User: A polar glutamine sits among greasy helical residues at this site on ergosterol biosynthesis protein from saccharomyceta.

Target: MEDAKWWNVFPLSPGLLPKFLLFVSVVSVANSMQCYATLKFTKRVYSGKPFEVNGLSSRTFGTWTLLAALVRFYAAYNISNGAVYDICTGTFILAGWHFFSEWLYFGTAHIGEGLTGPLIAATTGFFWMVSQRDYYLALPAQ

Starting minibinder: QSFLERIRDFVFEFVYDDFMRLLDDLLNDPDDENKPFLIFLSTIQYALFYFFLKFFFDEVLNNGGFAHL

Backbone model:
Amino acid sequence: MEDAKWWNVFPLSPGLLPKFLLFVSVVSVANSMQCYATLKFTKRVYSGKPFEVNGLSSRTFGTWTLLAALVRFYAAYNISNGAVYDICTGTFILAGWHFFSEWLYFGTAHIGEGLTGPLIAATTGFFWMVSQRDYYLALPAQ
Amino acid sequence: QSFLERIRDFVFEFVYDDFMRLLDDLLNDPDDENKPFLIFLSTIQYALFYFFLKFFFDEVLNNGGFAHL
Repeated sequence: MEDAKWWNVFPLSPGLLPKFLLFVSVVSVANSMQCYATLKFTKRVYSGKPFEVNGLSSRTFGTWTLLAALVRFYAAYNISNGAVYDICTGTFILAGWHFFSEWLYFGTAHIGEGLTGPLIAATTGFFWMVSQRDYYLALPAQ
Repeated sequence: QSFLERIRDFVFEFVYDDFMRLLDDLLNDPDDENKPFLIFLSTIQYALFYFFLKFFFDEVLNNGGFAHL
């Protein structure tokens, strides 16, 4: 009989990256709910041009963050699968491109309360997954 | 206090201060159609950040390094 330890329901692979991916996915689900419930959180992200935030754009942003959460959640439990790993890396590339371009080119986002977290998460996730790809793909299949 | 411990303390203070500012904004918002729900979600988000950061820094400081390989 398998040990009845509570952490057996989390990613079983060694390393902190699967735990990070799981954490980001759960936080992103909460963020998606916030985007559907109010414009306030979305306007904190896009504080450069908050008039461009409406119900449709906020829900679209929330739906995108939910899709990214699904990819990251699946990757947390399938970290040694190269295709899944690379698609997950892609979600951080897309987030990084979006937030950096909205900050530096389109001017719709300002460094502040709403943008700092997503920007750090995208940057951290990207470099973490790129730098440790060989290690995680060498792990036994789950 | 080590460099990593100073970083840990700074990060926890930053996250706490950000949550307290957000909570203040929610409590002072005159339009409160979803206020209890938003306060609940924001509190859950802060709790998730707190426990992940605690887990992360405990692992890094006890195991002598950044990310497990």

How are its variants compared?

Advisor: Each edits the baseline, the best binder so far, and is ranked against it. All structures are computed rather than measured, as is every verdict on whether binding rises, falls or holds.

User: What about Asp18 to Pro in helix 1, with Leu48 to Ala and Phe49 to Leu in helix 2?

Advisor: Computed binding goes up, making this the baseline. Both smaller helix 2 residues keep target Phe23 but leave Val27, while Pro18 gives up a salt bridge to target Arg44. Less bulk may seat helix 2 better, though no edit is isolated.

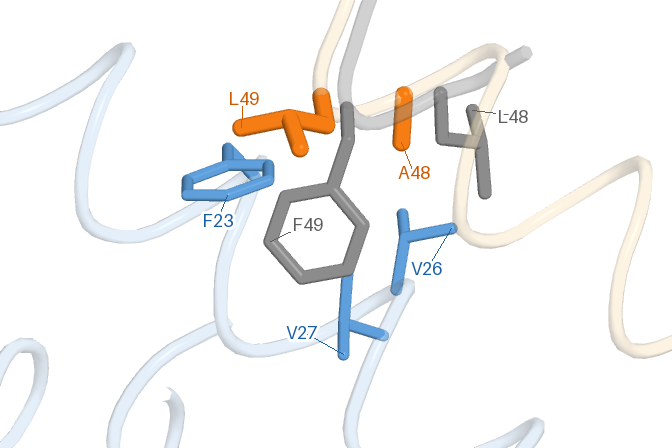
Leu48 to Ala and Phe49 to Leu by target Phe23 and Val27, with old side chains gray, new ones orange and target residues blue. Dashes in these pictures mark polar contacts in a single prediction; the text counts only contacts that most of the models share.

User: Asn34 to Tyr in the connecting loop, with Phe37 to Ile and Phe55 to Gln in helix 2?

Advisor: These are predicted to be tolerated, and the baseline stays. Tyr34 rests against target Ala37, Ile37 loses target Met33 and Ala37, and Gln55 keeps target Lys19 but drops Trp7 and Leu16. Gains and losses may cancel.

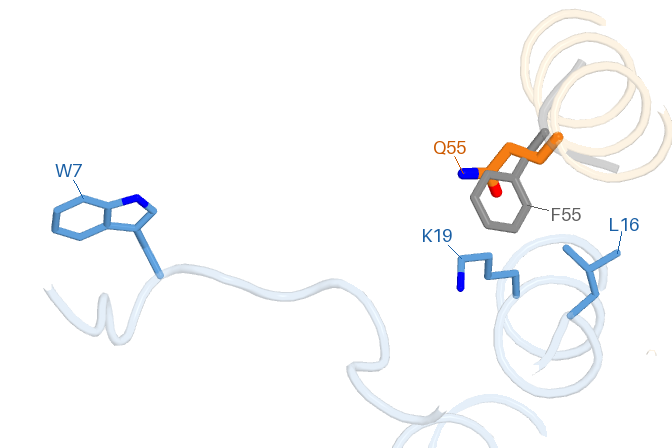
Phe55 to Gln near target Trp7, Leu16 and Lys19.

User: Leu41 to Gln and Leu49 to Tyr in helix 2, plus His68 to Trp in the tail?

Advisor: Computed binding goes down sharply, with no reliable placement of the binder. The original residues meet target Ala30, Met33, Gln34, Phe23 and Tyr135. Burying polar groups could be costly, but blame can't be divided.

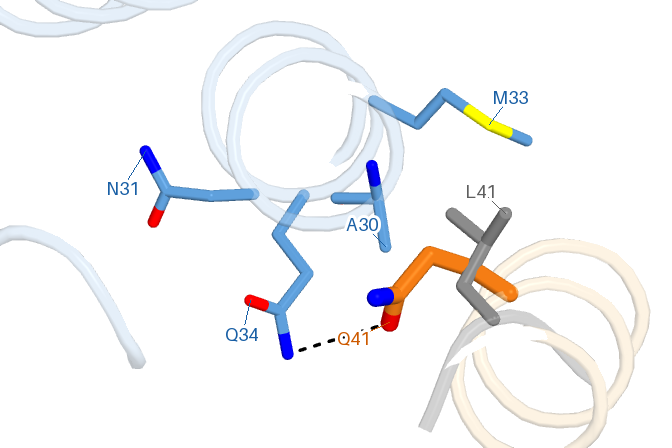
Leu41 to Gln by target Ala30, Met33 and Gln34.

User: Asp29 to Gln alone, in the loop?

Advisor: That is predicted to be damaging. Aspartate forms a salt bridge with target Lys40, which neutral glutamine only grazes, so the charge probably matters.

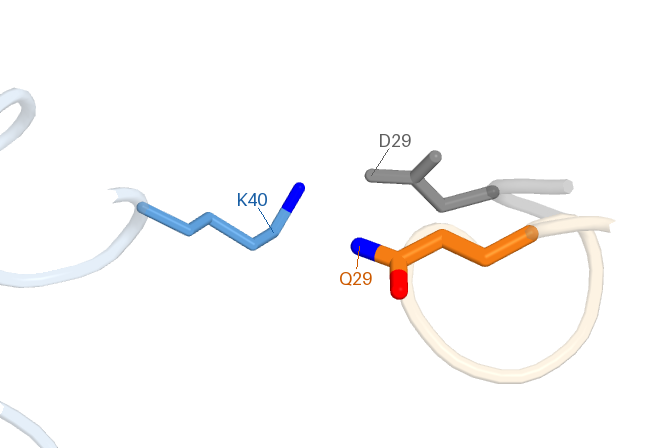
Asp29 to Gln beside target Lys40.

User: Leu49 to Ile and Glu59 to Leu, both in helix 2?

Advisor: Computed binding goes down. Position 49 shifts from target Phe23 to Val27, and binder positions 59 and 69 stop packing against target Leu16. Either edit could be responsible.

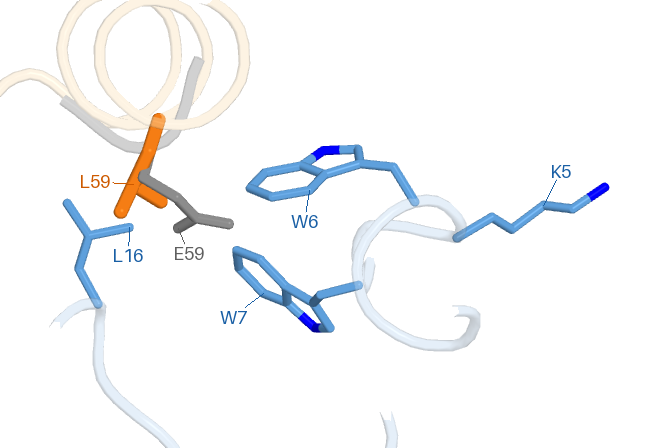
Glu59 to Leu near target Trp7 and Leu16.

User: And Leu49 to Ile with Gln45 to Ser, one turn away?

Advisor: The pair is predicted to be very damaging, leaving the bound arrangement uncertain. Binder Gln45 hydrogen-bonds to the target's central glutamine, Gln34, and to its Val27 backbone. Serine is probably too short to span them, though Ile49 may contribute.

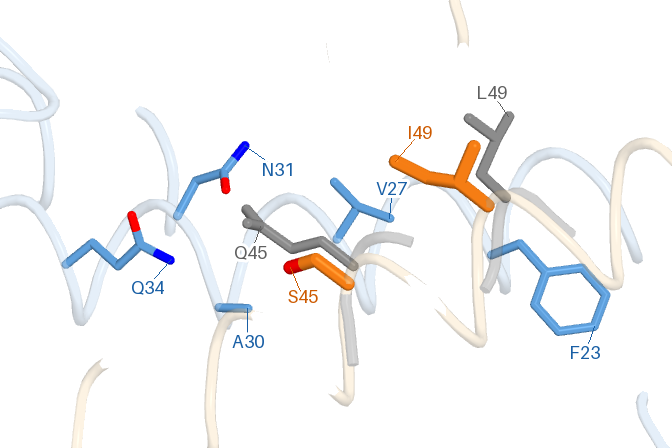
Gln45 to Ser and Leu49 to Ile by target Phe23, Val27 and Gln34.

User: Gln45 to Thr, with the terminal Leu69 to Ile?

Advisor: Computed binding goes far down, and no dependable complex emerges. Threonine also lacks glutamine's reach. Leu69 nestles against target Leu16 and Trp128 while its backbone makes hydrogen bonds, an arrangement isoleucine's earlier branching might disturb.

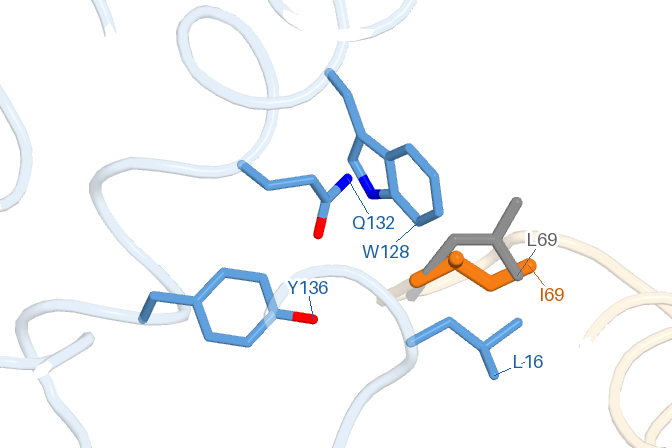
Leu69 to Ile among target Leu16, Trp128 and Tyr136.

User: Leu41 to Pro and Ser42 to Leu?

Advisor: Severe damage is predicted, with no trustworthy docking. Leu41 lies against target Ala30, Met33 and Gln34, and Ser42 hydrogen-bonds to that glutamine. Proline may distort helix 2, and leucine's side chain cannot replace the bond.

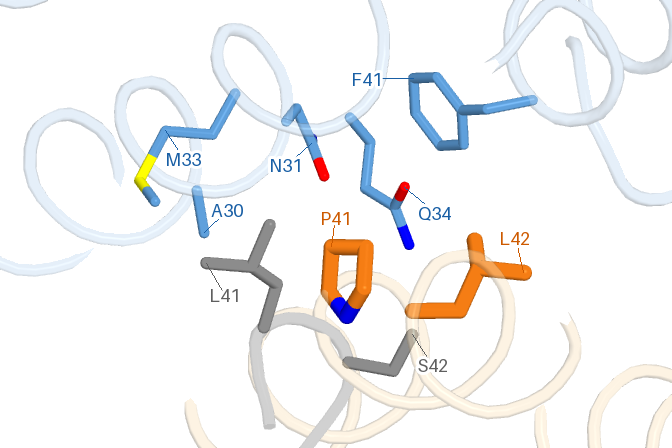
Leu41 to Pro and Ser42 to Leu by target Ala30, Met33 and Gln34.

User: Leu26 to Tyr, in helix 1?

Advisor: Computed binding goes down. Tyrosine trades target Lys40 and Phe41 for Thr38 and a hydrogen bond to Gln34, while binder Asp25 loses its bridge to target Lys40 and binder Gln45 its backbone bond. The ring's new contacts seem to cost more than they bring.

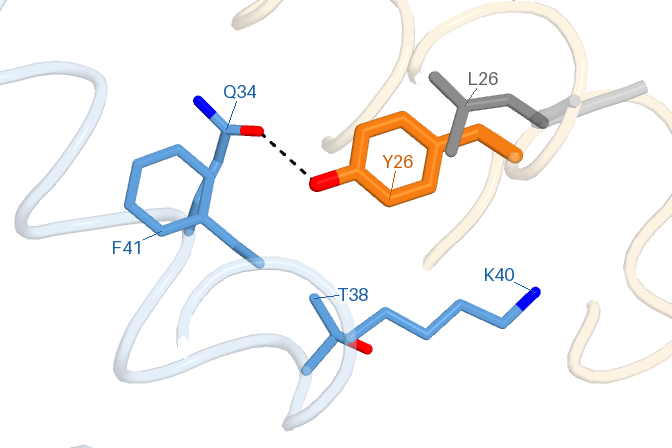
Leu26 to Tyr among target Gln34, Thr38, Lys40 and Phe41.

User: Leu38 to Gln, early in helix 2?

Advisor: This edit alone is predicted to be highly damaging, and the binder's position becomes unclear. Leucine covers target Thr38 and Phe41, a patch that likely suits hydrocarbon better than an amide.

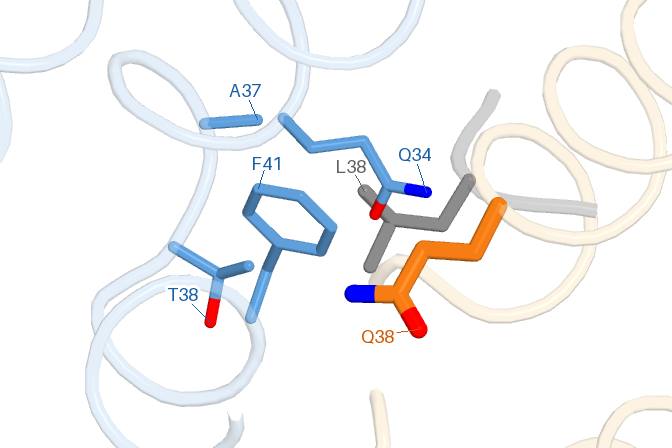
Leu38 to Gln by target Thr38 and Phe41.

User: Leu22 to Glu, in helix 1?

Advisor: Computed binding goes up strongly, and this becomes the baseline. Contact with target Phe41 gives way to a salt bridge with target Arg44. That pairing apparently outweighs losses elsewhere, including binder Arg21's bridge to target Glu113.

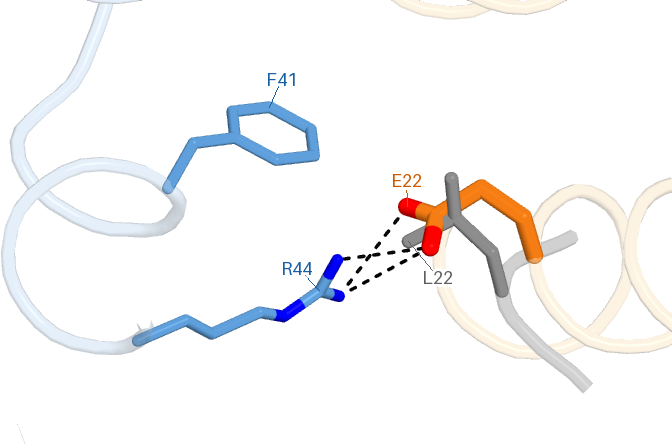
Leu22 to Glu beside target Phe41 and Arg44.

User: Glu59 to Lys with Leu69 to Val?

Advisor: Computed binding goes down steeply. Lys59 still touches target Leu16, but Val69 loses backbone hydrogen bonds to target Leu17 and Trp128, and binder His68 leaves target Tyr135. A loosened tail is plausible, though the charge reversal may also hurt.

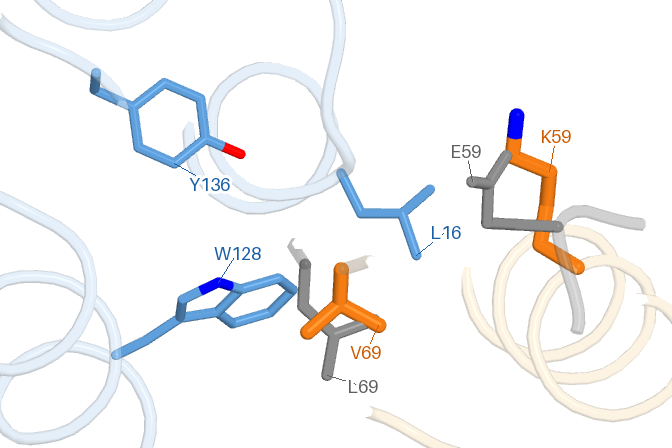
Leu69 to Val and Glu59 to Lys near target Leu16, Trp128 and Tyr136.

User: Glu22 to Gln, Leu41 to Ala and His68 to Asp?

Advisor: Together they are predicted to be very damaging. Gln22 forfeits the bridge to target Arg44, Ala41 reaches only target Met33, and Asp68 lets go of target Tyr135. Any of these losses could contribute.

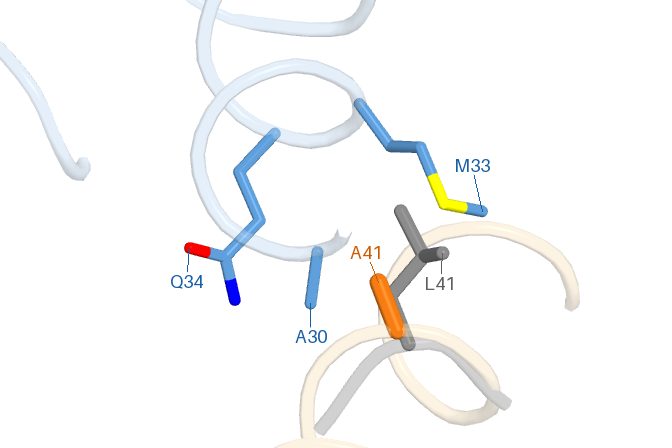
Leu41 to Ala by target Ala30, Met33 and Gln34.

User: Asn34 to Thr, Phe37 to Asn and Ile44 to Ser?

Advisor: Computed binding goes far down, without a credible bound structure. Asn34 and Ile44 merely brush the target, whereas Phe37 covers its Met33 and Ala37. An earlier variant tolerates isoleucine at 37, so making helix 2 more polar may matter more than losing the ring.

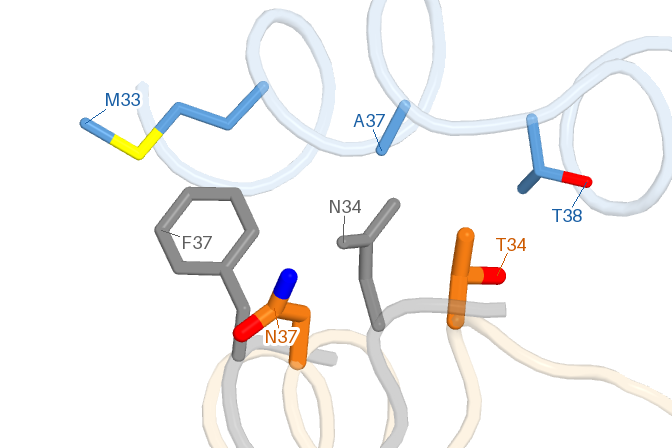
Phe37 to Asn and Asn34 to Thr near target Met33 and Ala37.

User: Glu22 to Lys and Asp25 to Glu?

Advisor: The variant is predicted to be damaging. Lys22 puts a positive charge beside target Arg44, and Glu25 bridges to that arginine but no longer to target Lys40. Repulsion and lost pairing are likely causes.

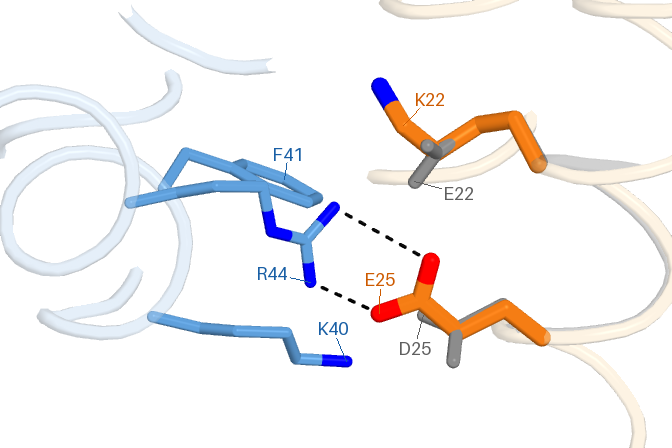
Glu22 to Lys and Asp25 to Glu by target Lys40 and Arg44.

User: Pro18 back to Asp, with Phe55 to Asp?

Advisor: This is predicted to be advantageous, and both edits carry forward. Asp55 keeps the contact with target Lys19 and adds a salt bridge, while neither residue at 18 holds a lasting contact. The bridge may explain the gain, but removing proline could also steady helix 1.

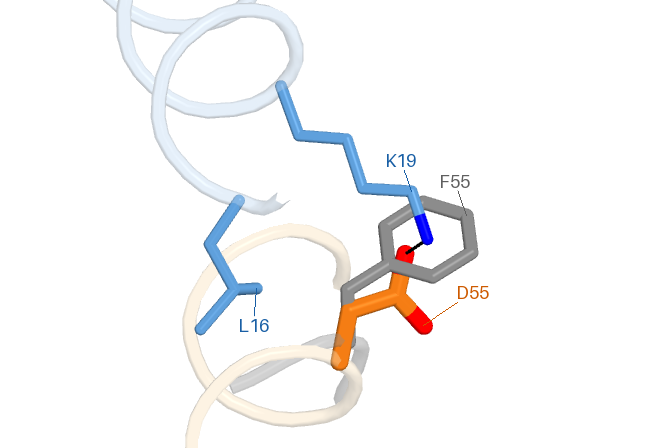
Phe55 to Asp near target Leu16 and Lys19.

User: Which design ranks highest overall?

Advisor: That last variant, whose computed binding is far above the start's. Its net edits are Leu22 to Glu, Leu48 to Ala, Phe49 to Leu and Phe55 to Asp.

Sequence: QSFLERIRDFVFEFVYDDFMRELDDLLNDPDDENKPFLIFLSTIQYAALYFFLKDFFDEVLNNGGFAHL

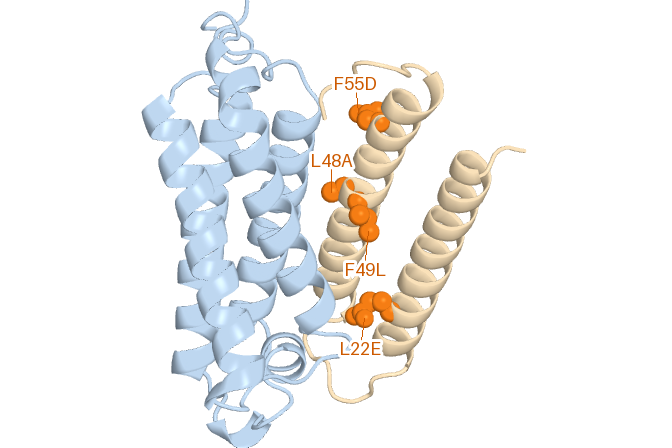
The final complex, target pale blue and binder pale orange, with side chains that differ from the start as orange spheres.

User: What does this target want from a binder?

Advisor: The predictions favor a greasy core flanked by acids. Binder Glu22, Asp25 and Asp29 pair with the target's Lys40 and Arg44 patch, and Asp55 with its Lys19. Between them, binder Phe37, Leu38, Leu41 and Phe52 supply nonpolar packing, with modest bulk at 48 and 49, while Gln45 offers an amide long enough to reach target Gln34 and the Val27 backbone. The binder's tail is favored with His68 against target Tyr135 and Leu69 against target Trp128.

They disfavor removing or reversing the acidic charges at 22 and 29, polar residues at 38 or 41, proline or alanine at 41, shorter side chains at 45, tyrosine at 26, and valine or isoleucine at 69. Of these warnings, only those for 26, 29 and 38 rest on single edits.